# Minibinder design against a MaoC family dehydratase domain

The target was a MaoC family dehydratase N-terminal domain-containing protein from Bacillaceae.

Target sequence: MGKLKVGQKTDLFKMKVTDSEAMKFAEVIQDMPLAKKGGQSVVPATYPIVYWQKVELPWLKDIGPLVHGEQSFCYKEPVLTDHTYYAEIRLVDIREKTGKSGKIVWLIHEMYGYQDALKKRLVFTGITTVMFRPELEGES

Starting binder: MKIKVEASVEYNPDDLYNAKARFIGFDPKMPFSYHQALFSLAFAAAKNGRKLKISDKILEEAKKFLE

The two are predicted to dock like this:
């Protein structure tokens, strides 16, 4: 079911970015050279957005066109290449606005990145806001 | 048609990678990956003190990577 409910979340998923993948991403988004910490490359700050395409978010499955609104990332520690991290995405807020062109629903998601699968050490958060027009939902 | 992007970067050396961007005015018919590519390009430009340079080719390459 495509019901929207605050608190819906993915299963925990692995995030491991190789040095080669980080370099390729940075080249493509014009963010070379990679930063270094302790002799290891730092993954570009926006890289975790890649996982929105790789992870299934079932509550969005049947919703019509989604528009990417706001995006932020906040890091407590850098994400290093070739290290394994664990992450999840949660729907944390649903807001409705009536604009000049009709009703708009805003879906605020948070991604949480952890150093370990037990979620003992938070590494970063990412906020992704998407929106859609409910009058267009379900139209073929 | 012109795509308008507002991007700002708040960078605190003590916080390492605090990053924030806001995108307004995207065409709702574009795929989500297209907006993600544009976000990453806009953030990188802002972070590095550069003007955002976008051609259709650059955007398509970034979009492909994100798909």

All structures and binding outcomes here were computed predictions, not experimental measurements.

## Trial 1

With Tyr17 to Pro, Ala19 to Val and Phe32 to Leu, the binder was predicted to bind much as before. Pro17 traded target Val42 and Pro78 for Ala45, and Leu32 lost target Trp52 and Val130. New packing between Val19 and target Phe73 may have compensated. The starting binder remained the working design.

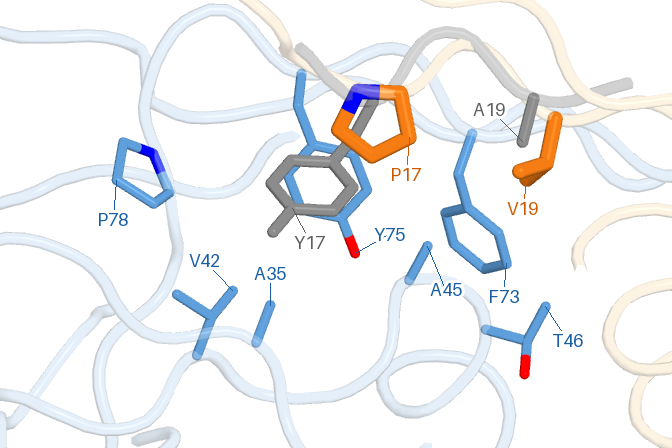
Tyr17 to Pro and Ala19 to Val (old side chains gray, new orange) near target Ala45, Phe73 and Tyr75 (blue). Throughout, dashed lines are the polar contacts of just the one model drawn; the text counts only contacts that most of the models share.

## Trial 2

After Leu16 to Glu and Asn18 to Ile, the modelled interface was about as stable as before, and neither was kept. On the binder's second strand, Glu16 exchanged target Pro78 for Tyr75 and Lys76, while Ile18 still met target Cys74.

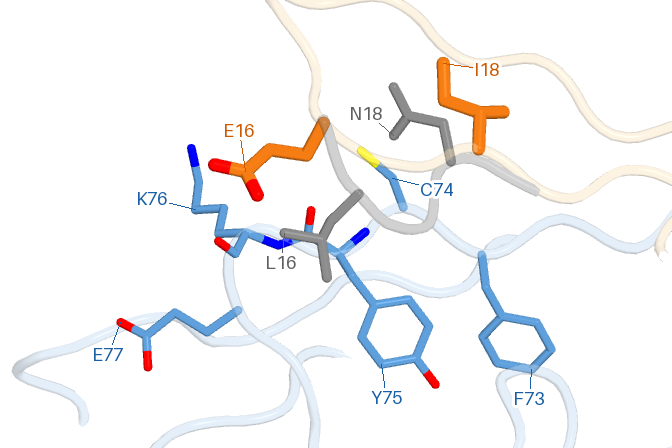
Leu16 to Glu and Asn18 to Ile near target Cys74, Tyr75 and Lys76, with the old binder overlaid on the new pose.

## Trial 3

Ala19 to Ser, Phe23 to Trp and Phe39 to Tyr left predicted affinity roughly where it was, and were dropped. Trp23 hydrogen-bonded to target His68, Ser19 kept the backbone pairing with target Phe73, and Tyr39 retained target Thr46, Gln71 and Phe73. Exchanging aromatic rings seemed tolerable in this combination.

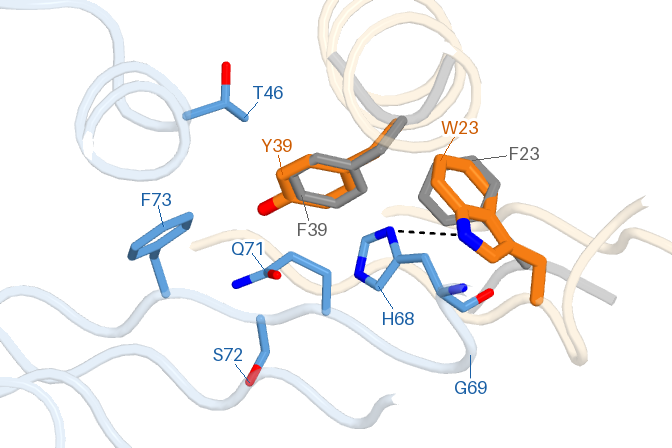
Phe39 to Tyr and Phe23 to Trp near target Thr46, His68 and Phe73.

## Trial 4

With Ser40 to Asn and Leu41 to Ala included, the binder was expected to underperform the working design. Both first-helix residues had touched target Ile29, and Ser40 had hydrogen-bonded to target Thr46. No reliable pose emerged, so crowding by asparagine and lost packing from alanine remained guesses.

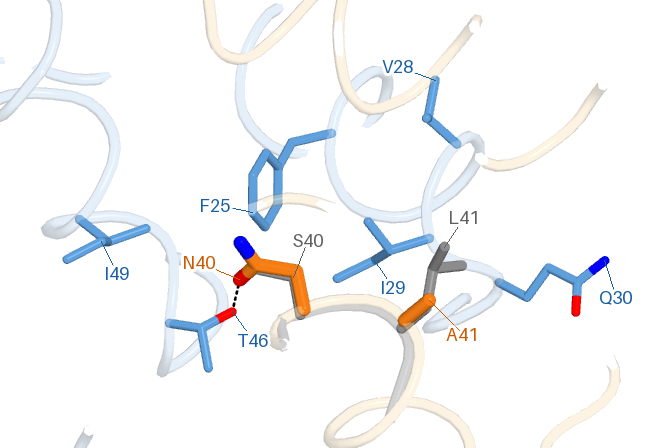
Ser40 to Asn and Leu41 to Ala near target Ile29, Gln30 and Thr46.

## Trial 5

Predicted binding worsened with Phe23 to Pro and Pro28 to Asp. Phe23 had paired its backbone with target Gly69, whereas loop residue Pro28 had only grazed the target. Proline lacks an amide hydrogen and may have disrupted strand pairing, though the variant's placement was uncertain.

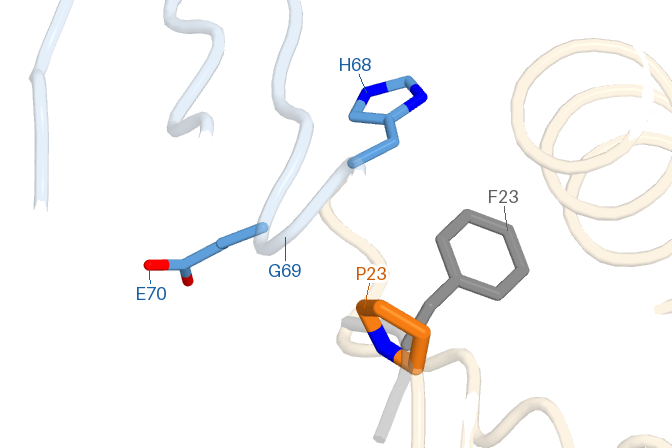
Phe23 to Pro beside target His68, Gly69 and Glu70.

## Trial 6

With Asn48 to Asp and Arg50 to Ile, the binder was predicted to bind less avidly. Asn48 had hydrogen-bonded to target Asp31, and Arg50 to the backbone of target Gln30. The new pose was unreliable, but aspartate could have repelled target Asp31, and isoleucine's side chain offered no hydrogen bond.

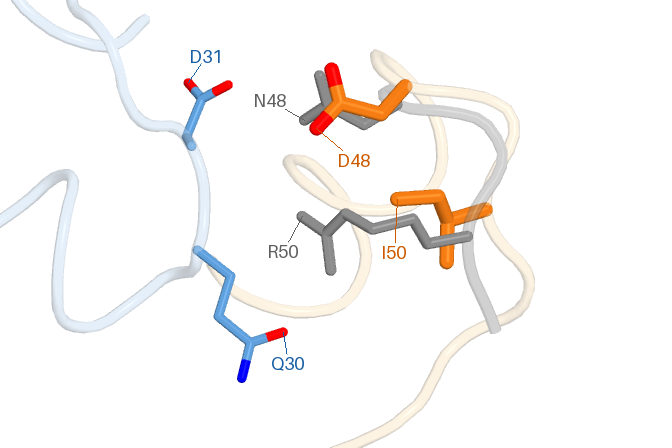
Asn48 to Asp and Arg50 to Ile near target Gln30 and Asp31.

## Trial 7

The modelled interface after Ala44 to Leu and Leu66 to Arg was less stable. Ala44 had sat against target Ile29 and Asp31, and binder Leu66 against target Val50. Extra bulk or a charge beside valine may have interfered, but no dependable pose showed which.

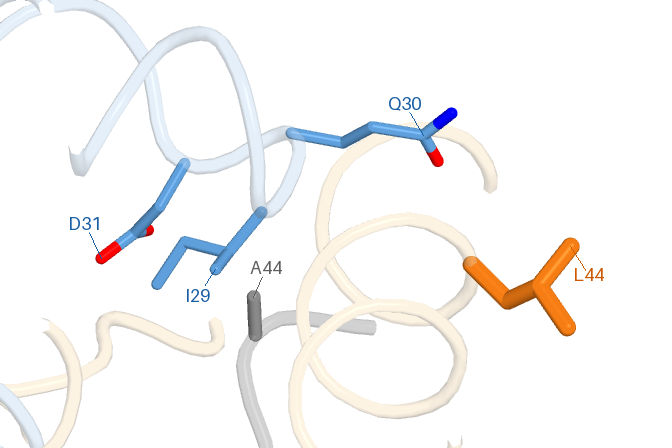
Ala44 to Leu near target Ile29 and Asp31, with the variant overlaid on the earlier pose.

## Trial 8

Phe39 to Ile and Arg50 to Asn left predicted affinity lower. Phe39 had rested on target Thr46, Gln71 and Phe73, and Arg50 had reached target Gln30. The shorter replacements perhaps fell short of these partners, although their positions could not be established.

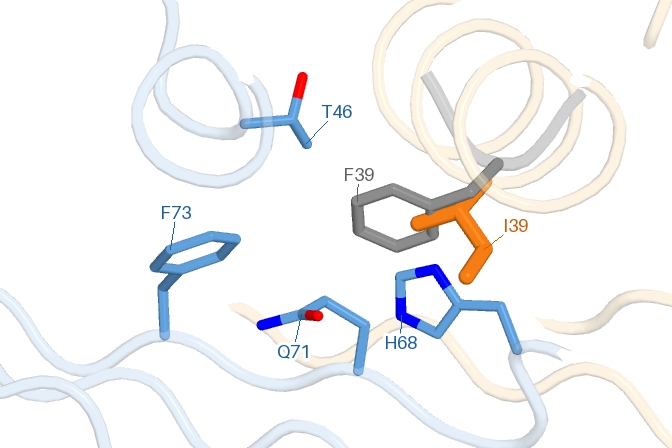
Phe39 to Ile near target Thr46, Gln71 and Phe73.

## Trial 9

Carrying His35 to Tyr and Leu66 to Phe, the binder was expected to outbind the working design. Tyr35 kept histidine's contacts with target Val67 and His68. On the second helix, Phe66 reached beyond target Val50 to Phe25 and Ile49, and made a backbone hydrogen bond to target Gln53. Fuller coverage of this hydrophobic patch plausibly helped, though neither mutation was tested alone. Both were carried forward.

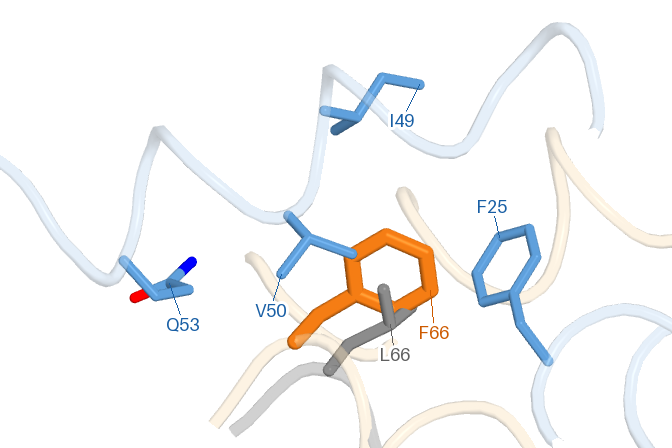
Leu66 to Phe near target Phe25, Ile49, Val50 and Gln53.

## Trial 10

Predicted binding improved with Ala19 to Val and Phe43 to Tyr, and both were kept. Val19 still paired with target Phe73, and Tyr43 still lay on target Ala45 and Thr46, so these contacts did not explain the gain. Elsewhere, binder Phe32 exchanged target Val67 for Ile49 and Thr128.

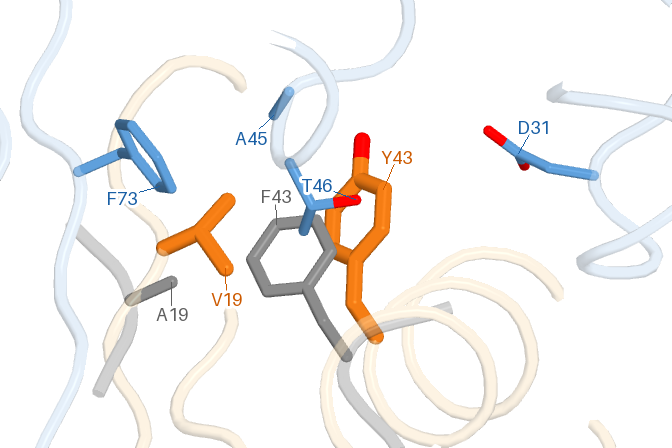
Phe43 to Tyr and Ala19 to Val near target Ala45, Thr46 and Phe73.

## Trial 11

With Tyr17 to His, Gln36 to Phe and Phe65 to Leu, the binder was predicted to bind less avidly. His17 lost backbone pairing with target Tyr75, and Leu65 lost target Lys24. Phe36 gave up hydrogen bonds to target His68 and Gln71 but reached target Trp52 as binder Phe32 left it, suggesting competition between the rings.

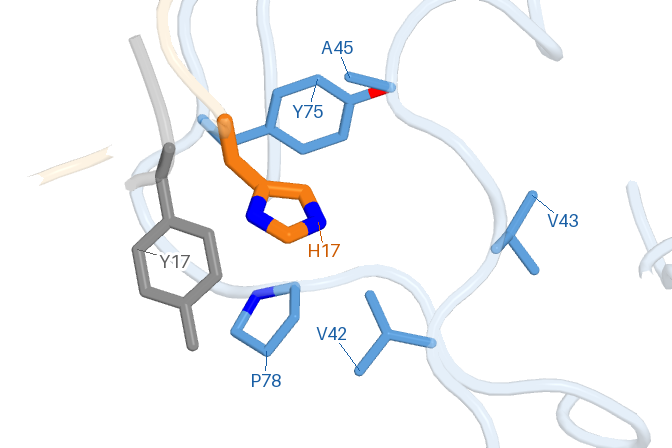
Tyr17 to His near target Val42, Tyr75 and Pro78.

## Trial 12

After Ala21 to Gly, Ser40 to Gly and Glu67 to Gln, the computed interface was less stable. Gly40 lost serine's hydrogen bond to target Thr46, Gly21 stayed paired with target Gln71, and position 67 had little contact either way. Glycine's flexibility may also have loosened the strand and helix.

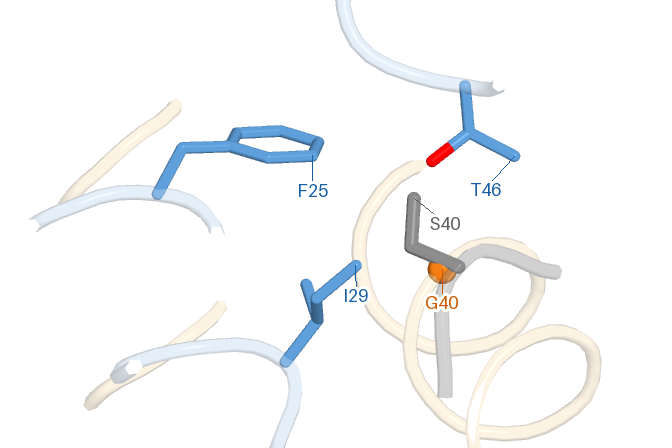
Ser40 to Gly near target Phe25, Ile29 and Thr46.

## Trial 13

Phe39 to Tyr and Leu41 to Gln lowered predicted affinity. Tyr39 added target Ile49, while Gln41 kept target Ile29 but lost Gln30. Since Tyr39 had seemed tolerable in trial 3, losing the hydrophobic leucine was the likelier cause, although the surrounding sequence differed.

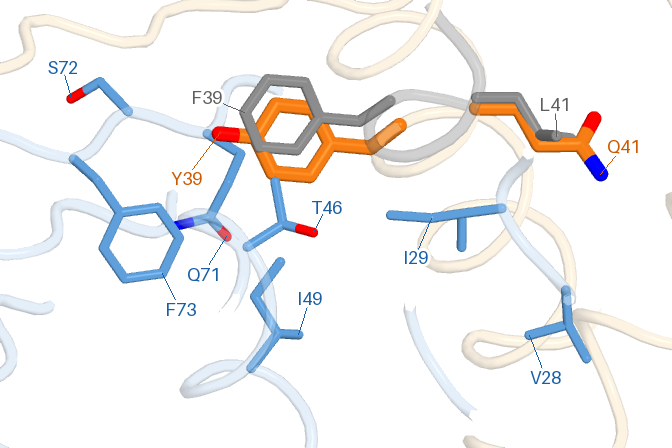
Phe39 to Tyr and Leu41 to Gln near target Ile29, Ile49 and Phe73.

## Trial 14

With Asp15 to Ala, Phe32 to Leu and Gln36 to Phe included, the binder was expected to outbind the working design by a wide margin. All were carried forward. Unlike aspartate, Ala15 settled against target Tyr75, Glu77 and Pro78, perhaps because charge repulsion was relieved. Phe36 replaced hydrogen bonding with broader packing across target Ile49, Trp52, Gln53 and His68, while Leu32 shifted from target Ile49 and Trp52 toward target Leu66 and Val67.

Leu32 and Phe36 had appeared separately, among other mutations, without benefit in trials 1 and 11. The smaller leucine may have made room for the new ring, but Ala15's share could not be separated.

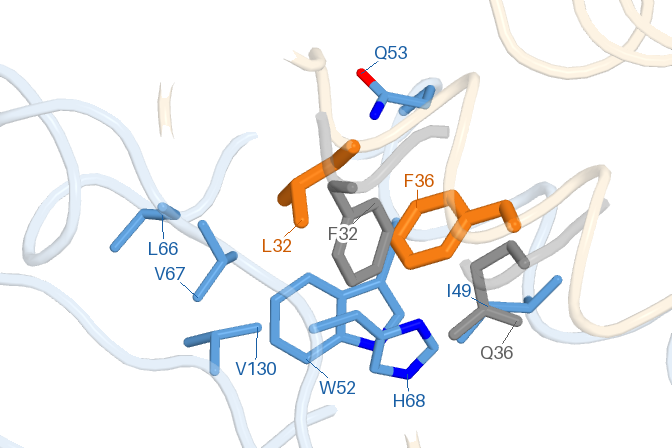
Phe32 to Leu and Gln36 to Phe near target Ile49, Trp52, Val67 and His68.

## Trial 15

Predicted binding worsened sharply with Phe36 to His and Leu41 to Met. His36 lost target Gln53, while Met41 retained target Ile29. These modest changes hardly explained so large a drop, though a more polar ring may have suited target Ile49 and Trp52 poorly.

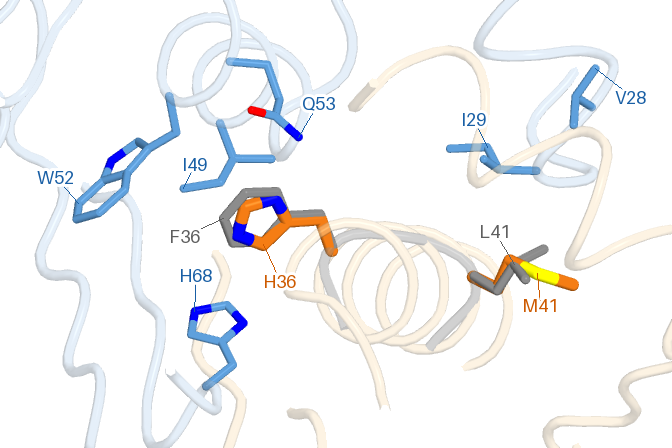
Phe36 to His and Leu41 to Met near target Ile29, Ile49 and Trp52.

## Trial 16

With Arg22 to Lys and Glu60 to Lys, the binder was predicted to bind far less avidly. Lys22 leaned on target Glu70, which arginine had only brushed, and position 60 never made steady contact. Neither explained the result, although binder Phe26 lost target Phe132 elsewhere.

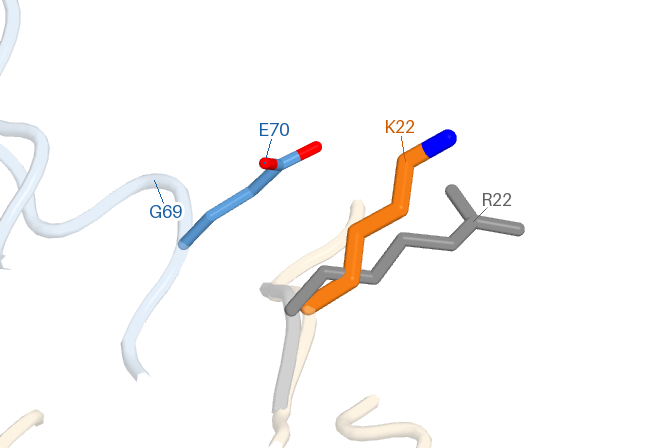
Arg22 to Lys beside target Gly69 and Glu70.

## Trial 17

The modelled interface after Pro13 to Arg, Ala21 to Ile and Phe26 to Lys was far less stable. Lys26 abandoned the ring's contacts with target Val67, Met131, Phe132 and Arg133, and Arg13 lost a backbone hydrogen bond to target Lys37. Ile21 stayed paired with target Gln71, making the two loop mutations the likelier causes.

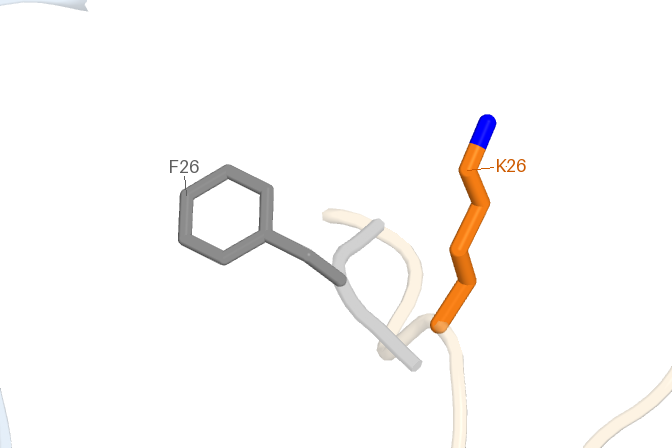
Phe26 to Lys, with the old binder overlaid on the new pose and no target residue close enough to draw.

## Trial 18

Phe23 to Gly and Phe66 to Tyr left predicted affinity much lower. Gly23 kept backbone pairing with target Gly69 but lost packing against target His68. Tyr66 retained phenylalanine's partners. Either the missing ring or a hydroxyl in a hydrophobic patch could have been costly.

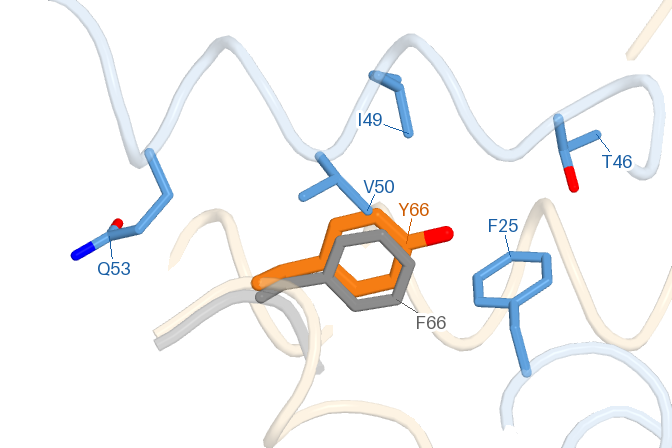
Phe66 to Tyr near target Phe25, Ile49 and Val50.

## Trial 19

Carrying Phe23 to Ser and Leu41 to Phe, the binder was expected to fall far behind the working design. Ser23 replaced packing on target His68 with a hydrogen bond to its backbone, and Phe41 spread beyond target Ile29 to Val28 and Gln30. Losing the ring at 23 may again have hurt, as might extra bulk at 41.

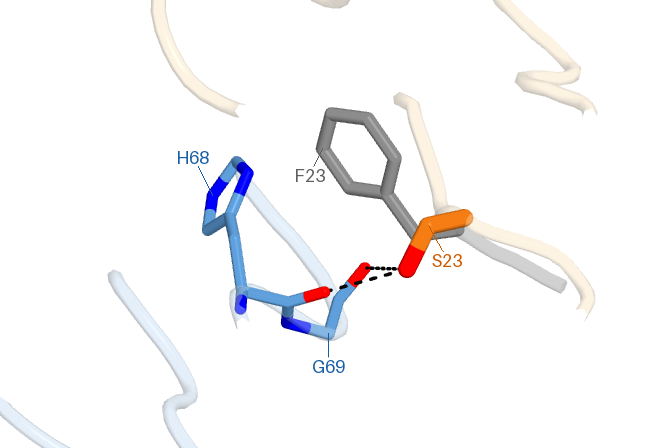
Phe23 to Ser beside target His68 and Gly69.

## Final design

The best design came from trial 14 and was predicted to bind far better than the start. It carried Asp15 to Ala, Ala19 to Val, Phe32 to Leu, His35 to Tyr, Gln36 to Phe, Phe43 to Tyr and Leu66 to Phe.

Final sequence: MKIKVEASVEYNPDALYNVKARFIGFDPKMPLSYYFALFSLAYAAAKNGRKLKISDKILEEAKKFFE

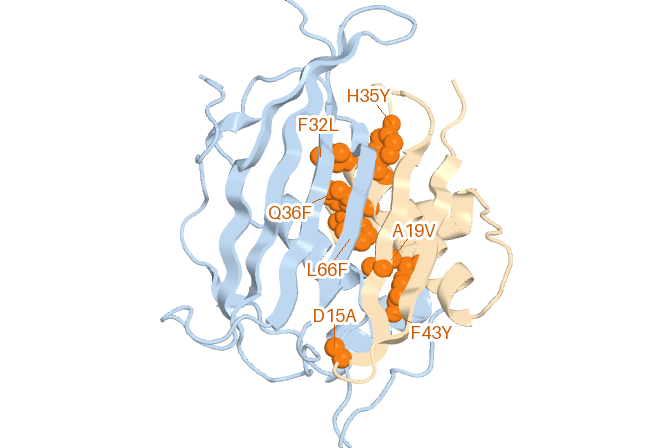
The final complex, with the target pale blue, the binder pale orange and changed side chains as orange spheres.

## What the predictions favored

Mutations always came in groups, so individual preferences were inferred. The predictions favored a binder strand paired through positions 19, 21 and 23 with target Phe73, Gln71 and Gly69, with an aromatic at 23 and a small, uncharged residue at 15. They also favored hydrophobic coverage: Phe36, accompanied by Leu32, on target Ile49 and Trp52; Phe66 on target Phe25 and Val50; Phe26 near target Phe132; and aromatics at 35, 39 and 43.

The best designs retained Leu41 and small Ala44 against target Ile29, Ser40 bonded to target Thr46, and polar Lys47, Asn48 and Arg50 around target Gln30 and Asp31. The predictions disfavored variants with proline or small residues at 23, glycine or asparagine at 40, histidine at 36, positive charge at 26 or 66, or an acid facing target Asp31.